The starting design is a 90-residue helical minibinder that lays its first and third helices along the helices of tubulin-specific chaperone A from Hexapoda.

Target sequence: MSDPRLRQLTIKTGVVKRLSKEKTVYEKEVVTQRNRIDKLKTEGADDHVLRKQEEVLQESMMMVPDCQRRLAKAFEELTEMIKNEEELKESDQYKAAVAVLEDAKVNLPH

Starting binder sequence: SEEDVEEDEAREARIDELVERIYELLSEVLQGEPAETRPAFREILELIGQIEEVHGESEEALDEAERQRAEMRRLAERYPEFRGIYEALQ

Helix 1 makes most of the contacts. Its acidic residues D8, E12, D16 and E20 follow a basic track on the target formed by R7, K17, R18 and K21, and farther along the binder's Y23 rests against the target's K21, E22 and V25. Helix 3 runs back alongside it over a more acidic surface, with the binder's R67 pairing with the target's E22 and the binder's R78 with the target's E55 and E59.

All the structures and outcomes here are computed predictions, and none has been checked by experiment. Each round makes one mutation in the best design so far, called the reference, and is judged against it.

Round 1 changes Y to D at position 23, in helix 1, and predicted affinity falls sharply. The tyrosine lies across the target's K21, E22 and V25 and hydrogen bonds to E22. The variant cannot be placed reliably on the target, so its contacts are unknown. Presumably aspartate is too short to cover this patch, and its charge is unwelcome beside a glutamate.

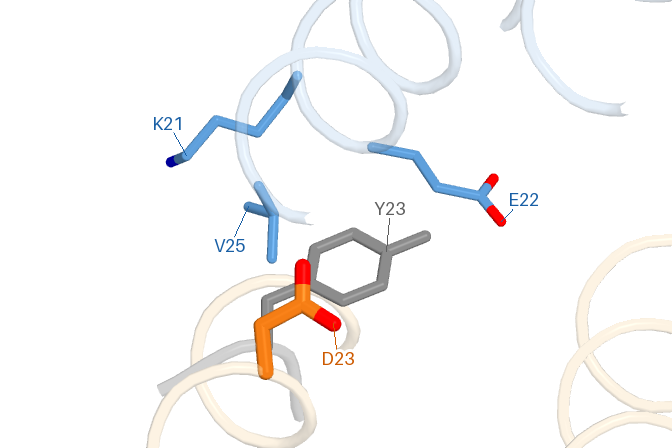
Y to D at position 23, with the variant laid onto the reference pose, showing the old side chain in gray, the new one in orange and the target's K21, E22 and V25 in blue. These views use one predicted model apiece and draw its polar contacts as dashes; the discussion ignores those that don't recur across predictions.

Round 2 changes E to R at position 71, in helix 3, and predicted affinity rises sharply. The glutamate sits close to the target's E59, acid against acid. Arginine instead forms a salt bridge with the target's E29, hydrogen bonds to its S60 and lies against its M63. The gain probably comes both from removing a repulsion and from adding a long, complementary side chain. This variant becomes the reference.

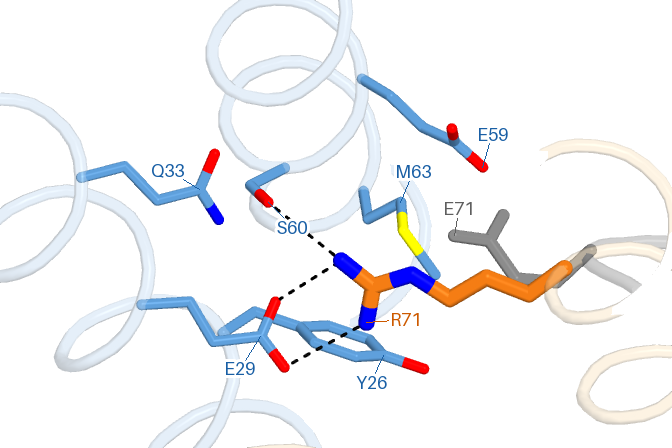
E to R at position 71, with the target's Y26, E29, Q33, E59, S60 and M63.

In round 3, R to T at position 67, a turn earlier in helix 3, is predicted to be strongly deleterious. The arginine pairs with the target's E22 and rests against its R70 despite their shared charge. Threonine only grazes the target's M63 and R70, which suggests that the salt bridge and packing are worth more than any relief from repulsion.

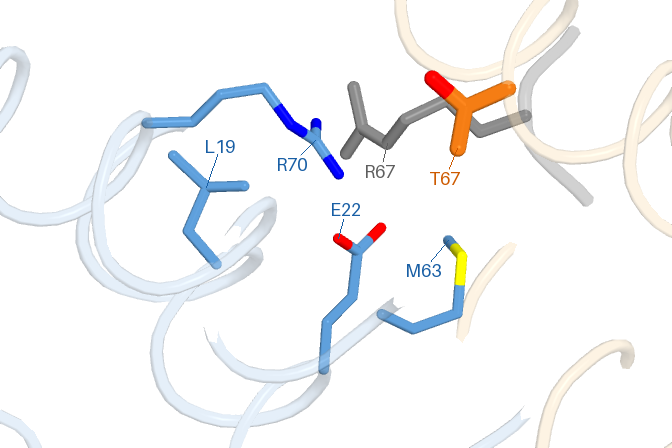
R to T at position 67, with the target's L19, E22, M63 and R70.

Round 4 tries E to S at position 12, in helix 1, and the variant is expected to be a much weaker binder. Glutamate lies against the target's T10 and forms a salt bridge with its R18, whereas serine hardly reaches either. The binder's E60 picks up a bridge to that arginine, but this apparently does not compensate.

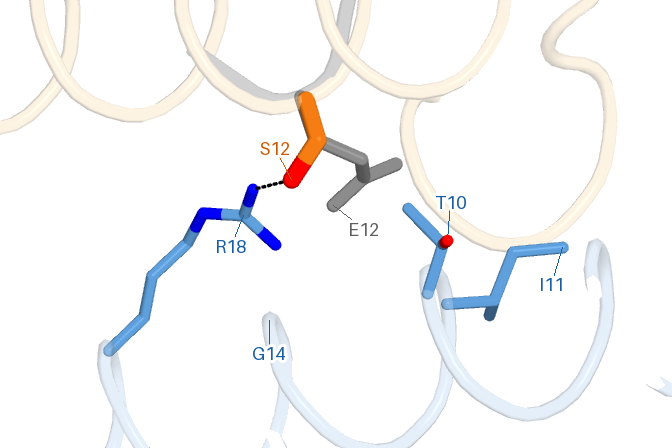
E to S at position 12, with the target's T10, I11, G14 and R18.

With R to G at position 67 in round 5, predicted affinity falls steeply. Glycine keeps no lasting contact with the target, giving up the arginine's hold on E22 and R70 there. It may also loosen the helix, but since threonine fares badly too, loss of the arginine's contacts is the simplest shared explanation.

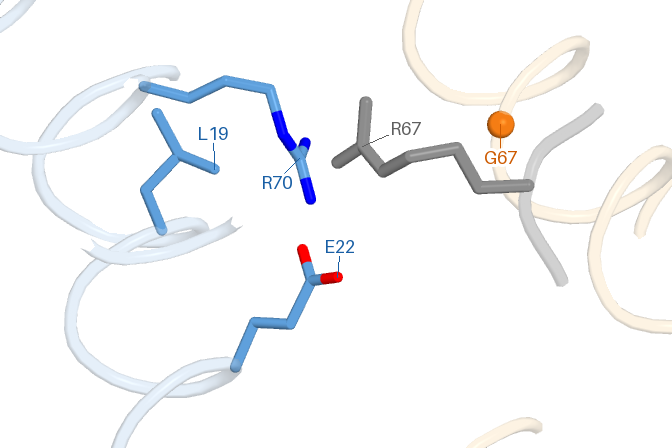
R to G at position 67, with the target's L19, E22 and R70.

Round 6 makes Y to E at position 23, which is predicted to be highly deleterious. The ring's packing on the target's K21, E22 and V25 disappears, and glutamate instead touches and hydrogen bonds to the target's Y26. Contacts change at both ends of helix 1, suggesting that the binder has shifted. Both acids tried here seem poor substitutes for a broad, uncharged ring.

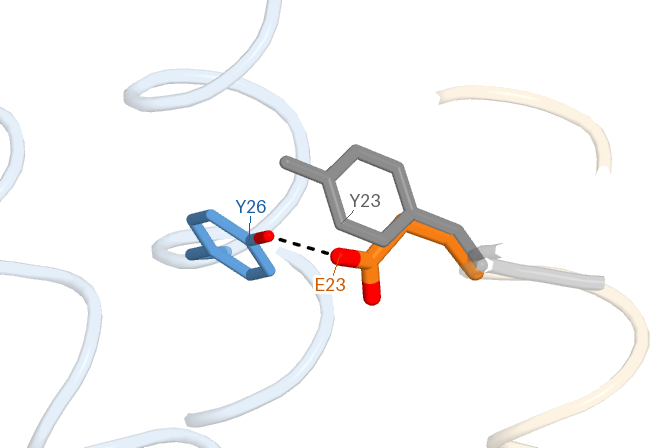
Y to E at position 23, with the reference binder laid onto the new pose and the target's Y26 drawn.

Round 7 changes E to F at position 64, in helix 3, and predicted affinity rises. In the reference, this glutamate bridges to the target's R18 but also sits near its E22. Phenylalanine lies against that E22 without the charge conflict, while the binder's E60 takes over the bridge and its D63 pairs with the target's R70. Relief of repulsion and new packing may both contribute. The mutation is carried forward alongside R71.

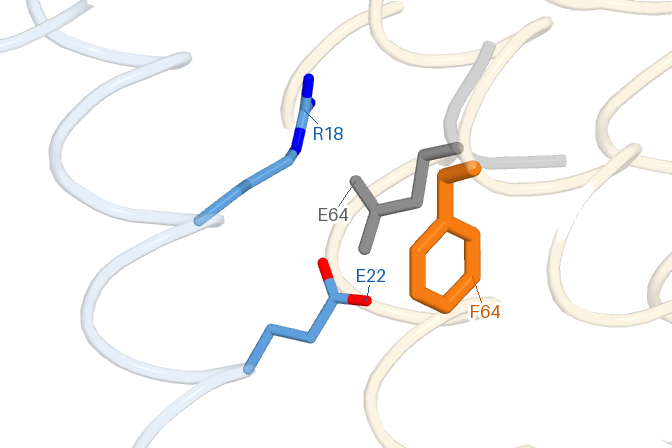
E to F at position 64, with the target's R18 and E22.

In round 8, S to P at position 1 is predicted to be neutral. At the binder's very tip, either residue only brushes the target's M1 and S2, so there appears to be little to gain or lose. The reference keeps serine.

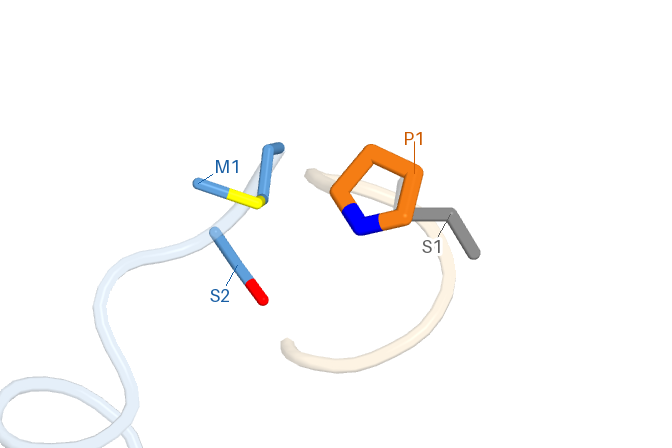
S to P at position 1, with the target's M1 and S2.

Round 9, L to M at position 75 in helix 3, leaves predicted affinity about where it is. Leucine makes glancing contact with the target's V56, and methionine finds no consistent partner. This looks like a conservative exchange at the margin of the interface, and it is not kept.

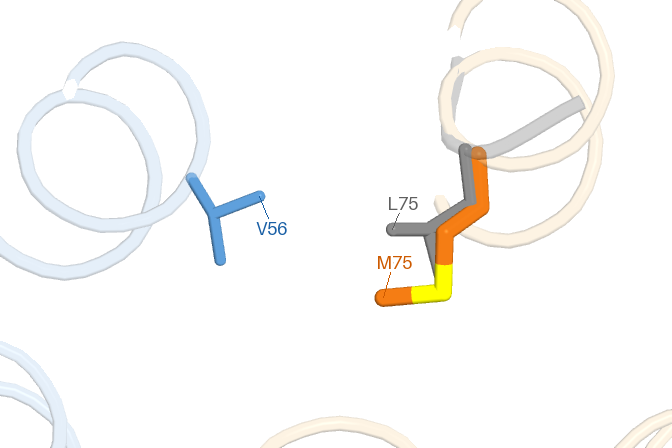
L to M at position 75, with the target's V56.

Round 10 tries Q to K at position 31, at the end of helix 1, and the variant is expected to bind about as well as the reference. Both residues rest on the target's T32 and hydrogen bond through the backbone to its R36. Neither interaction should need a particular side-chain tip. Glutamine stays.

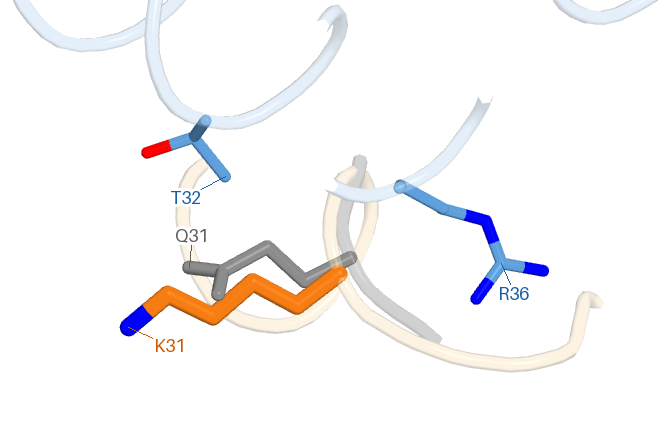
Q to K at position 31, with the target's T32 and R36.

In round 11, S to D at position 58, in the loop before helix 3, is predicted to be beneficial. Serine scarcely reaches the target's R18, but aspartate forms a salt bridge with it and lies against the target's I11. An added negative charge plausibly suits this basic patch. Farther away, the binder's D4 gains hydrogen bonds to the backbone of the target's M1 and S2, which may also help. The variant becomes the reference, now carrying D58, F64 and R71.

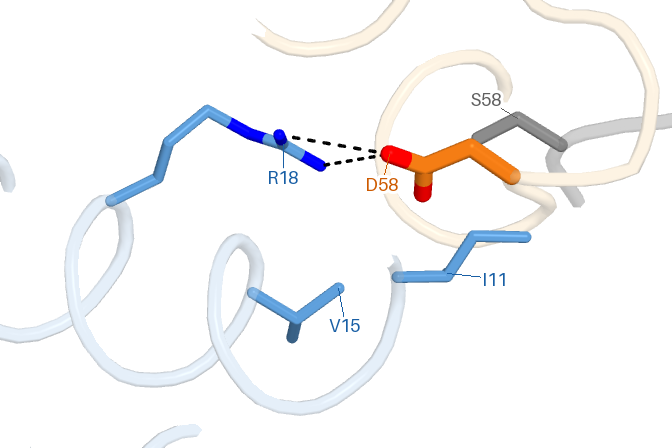
S to D at position 58, with the target's I11, V15 and R18.

Round 12 changes E to D at position 60, early in helix 3, and the variant is expected to be a weaker binder. Aspartate keeps the bridge to the target's R18 and the contact with its V15, but no longer reaches its L19. Although the unfavorable approach to the target's E22 also goes, the packing from glutamate's extra methylene seems to matter more.

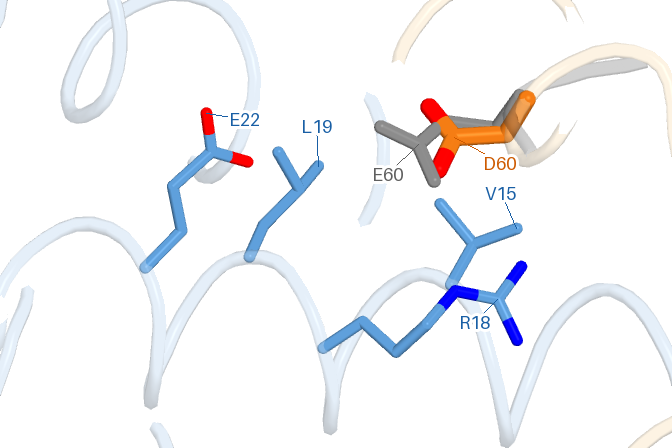
E to D at position 60, with the target's V15, R18, L19 and E22.

Round 13 makes E to D at position 20, in helix 1, and predicted affinity holds steady. Either acid forms a salt bridge with the target's K21, so the shorter reach appears sufficient here. The reference is unchanged.

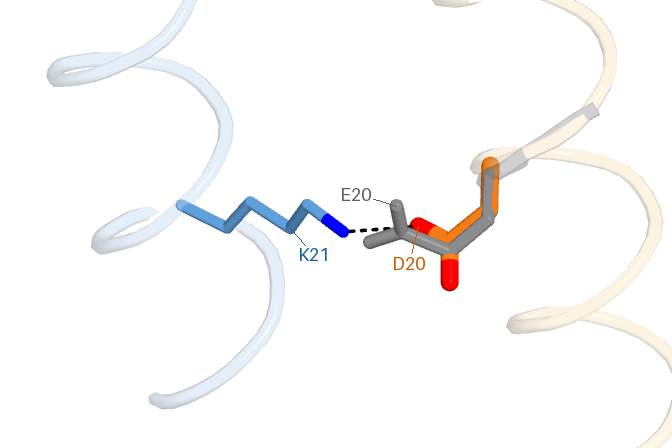
E to D at position 20, with the target's K21.

In round 14, E to Y at position 33, in the loop after helix 1, is predicted to be neutral. A salt bridge with the target's R36 gives way to a faint touch from the tyrosine. That bridge lies at the edge of the site, where competition from water may limit its value. Glutamate is retained.

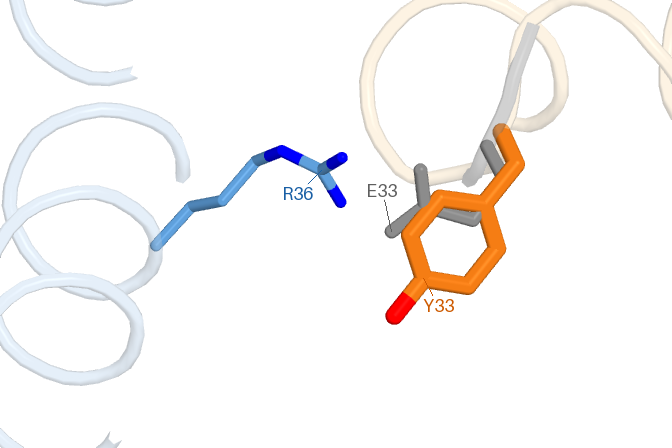
E to Y at position 33, with the target's R36.

Round 15 changes D to E at position 16, in helix 1, with essentially no effect on predicted affinity. The salt bridge moves from the target's R18 to its neighbor K17. One basic partner seems about as good as the other, and the mutation is not carried forward.

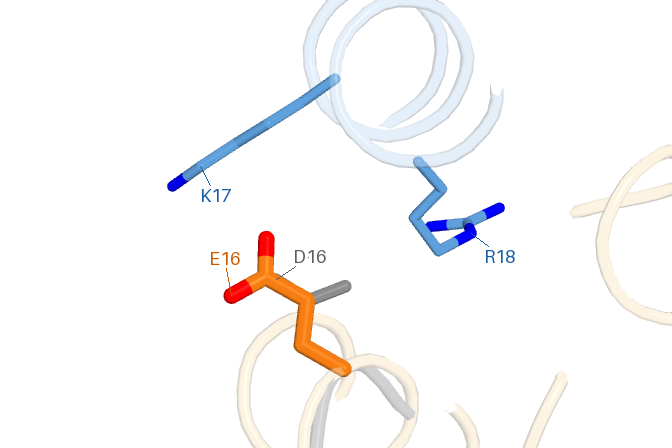
D to E at position 16, with the target's K17 and R18.

With A to Y at position 61 in round 16, predicted affinity falls. This helix 3 alanine only skims the target's R18, while tyrosine settles against it. Surrounding contacts rearrange: the binder's E12 trades the target's I11 for T10, and the binder's D58 replaces its E57 as a partner for the target's R7. The ring may crowd a well-arranged site, but with contacts both gained and lost, the cause is unclear.

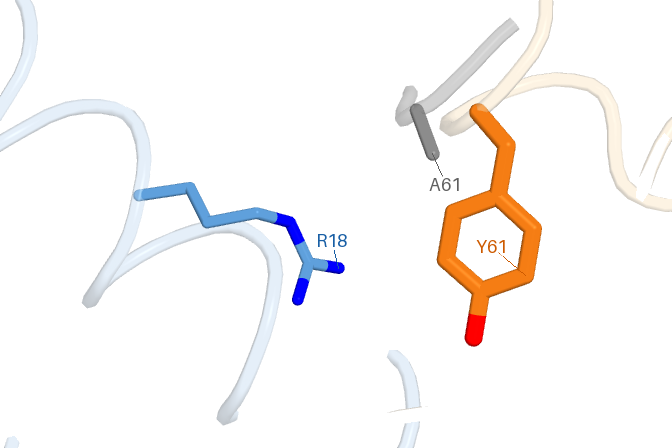
A to Y at position 61, with the target's R18.

Round 17 tries D to V at position 8, in helix 1, and the variant is expected to be a comparable binder. Aspartate hydrogen bonds to the target's S2 and bridges to its R7, whereas valine nestles against the target's R7, T10 and I11. Nearby, the binder's V5 and E9 gain packing as its D4 loses hydrogen bonds to the target's N-terminus. Packing appears to offset the lost polar contacts, and the reference keeps aspartate.

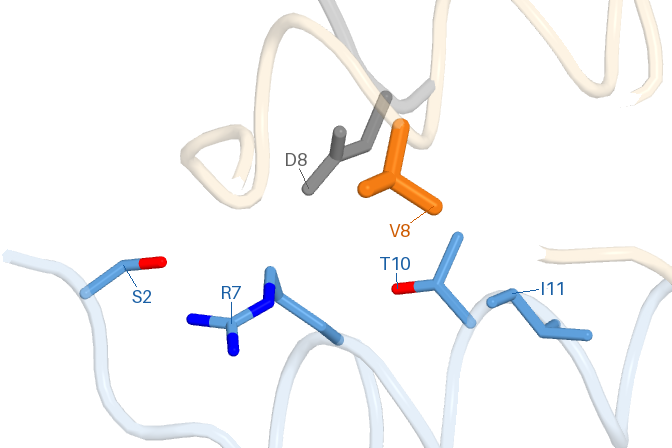
D to V at position 8, with the target's S2, R7, T10 and I11.

In round 18, R to F at position 78, at the end of helix 3, is predicted to be neutral. Salt bridges to the target's E55 and E59 are lost, but the ring lies across its E55 and V56, and the backbone hydrogen bond to its K52 survives. Nonpolar contact probably makes up for the charge pairing. Arginine stays.

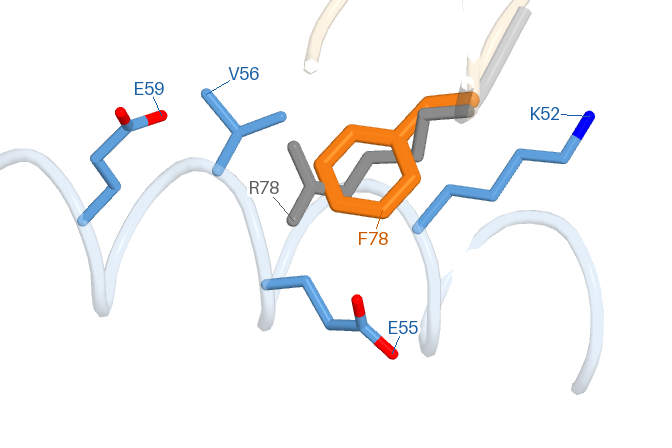
R to F at position 78, with the target's K52, E55, V56 and E59.

Round 19 changes E to P at position 57, in the loop before helix 3, and predicted affinity is about the same. Glutamate bridges to the target's R7 and hydrogen bonds to its Q8, while proline rests on the target's R7 and I11. This looks like another even trade of polar contacts for packing, and it is not adopted.

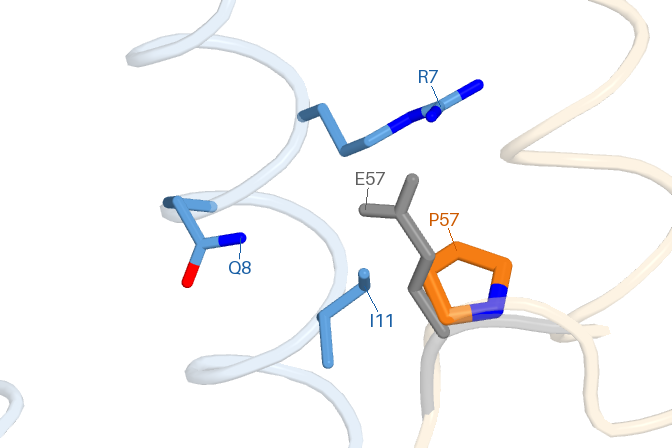
E to P at position 57, with the target's R7, Q8 and I11.

The best design overall is the one from round 11, combining E to R at position 71, E to F at position 64 and S to D at position 58. It is expected to be a much stronger binder than the starting design, and its interface is modelled with confidence.

Final binder sequence: SEEDVEEDEAREARIDELVERIYELLSEVLQGEPAETRPAFREILELIGQIEEVHGEDEEALDFAERQRARMRRLAERYPEFRGIYEALQ

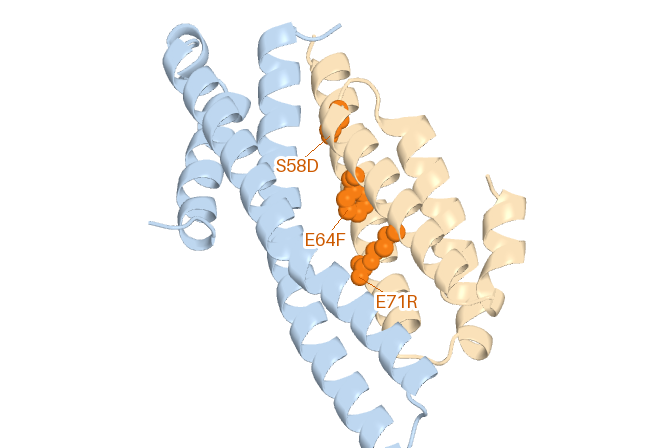
The whole final complex, with the target in pale blue, the binder in pale orange and the side chains that differ from the start as orange spheres.

Against this target, the predictions favor a binder that matches a basic patch and an acidic one while covering the surface between them. Around the target's R18 they favor acids: glutamate at binder position 12, aspartate at 58, and glutamate over the shorter aspartate at 60. Facing the target's E22 and E29, they favor long, positive arginines at binder positions 67 and 71. In between they favor uncharged aromatic rings, with the binder's Y23 over the target's E22 and V25, and the binder's F64 against that same glutamate.

The predictions argue against acids at binder positions 23, 64 and 71, short side chains at 12 and 67, and a bulky ring at 61. Either acid serves at binder positions 16 and 20, packing can stand in for salt bridges at 8, 57 and 78, and positions 1, 31, 33 and 75 each tolerate the one substitution tried. Those more permissive positions leave room for variation, while predicted affinity depends most on the charge and reach of the side chains facing the target's R18, E22 and E29.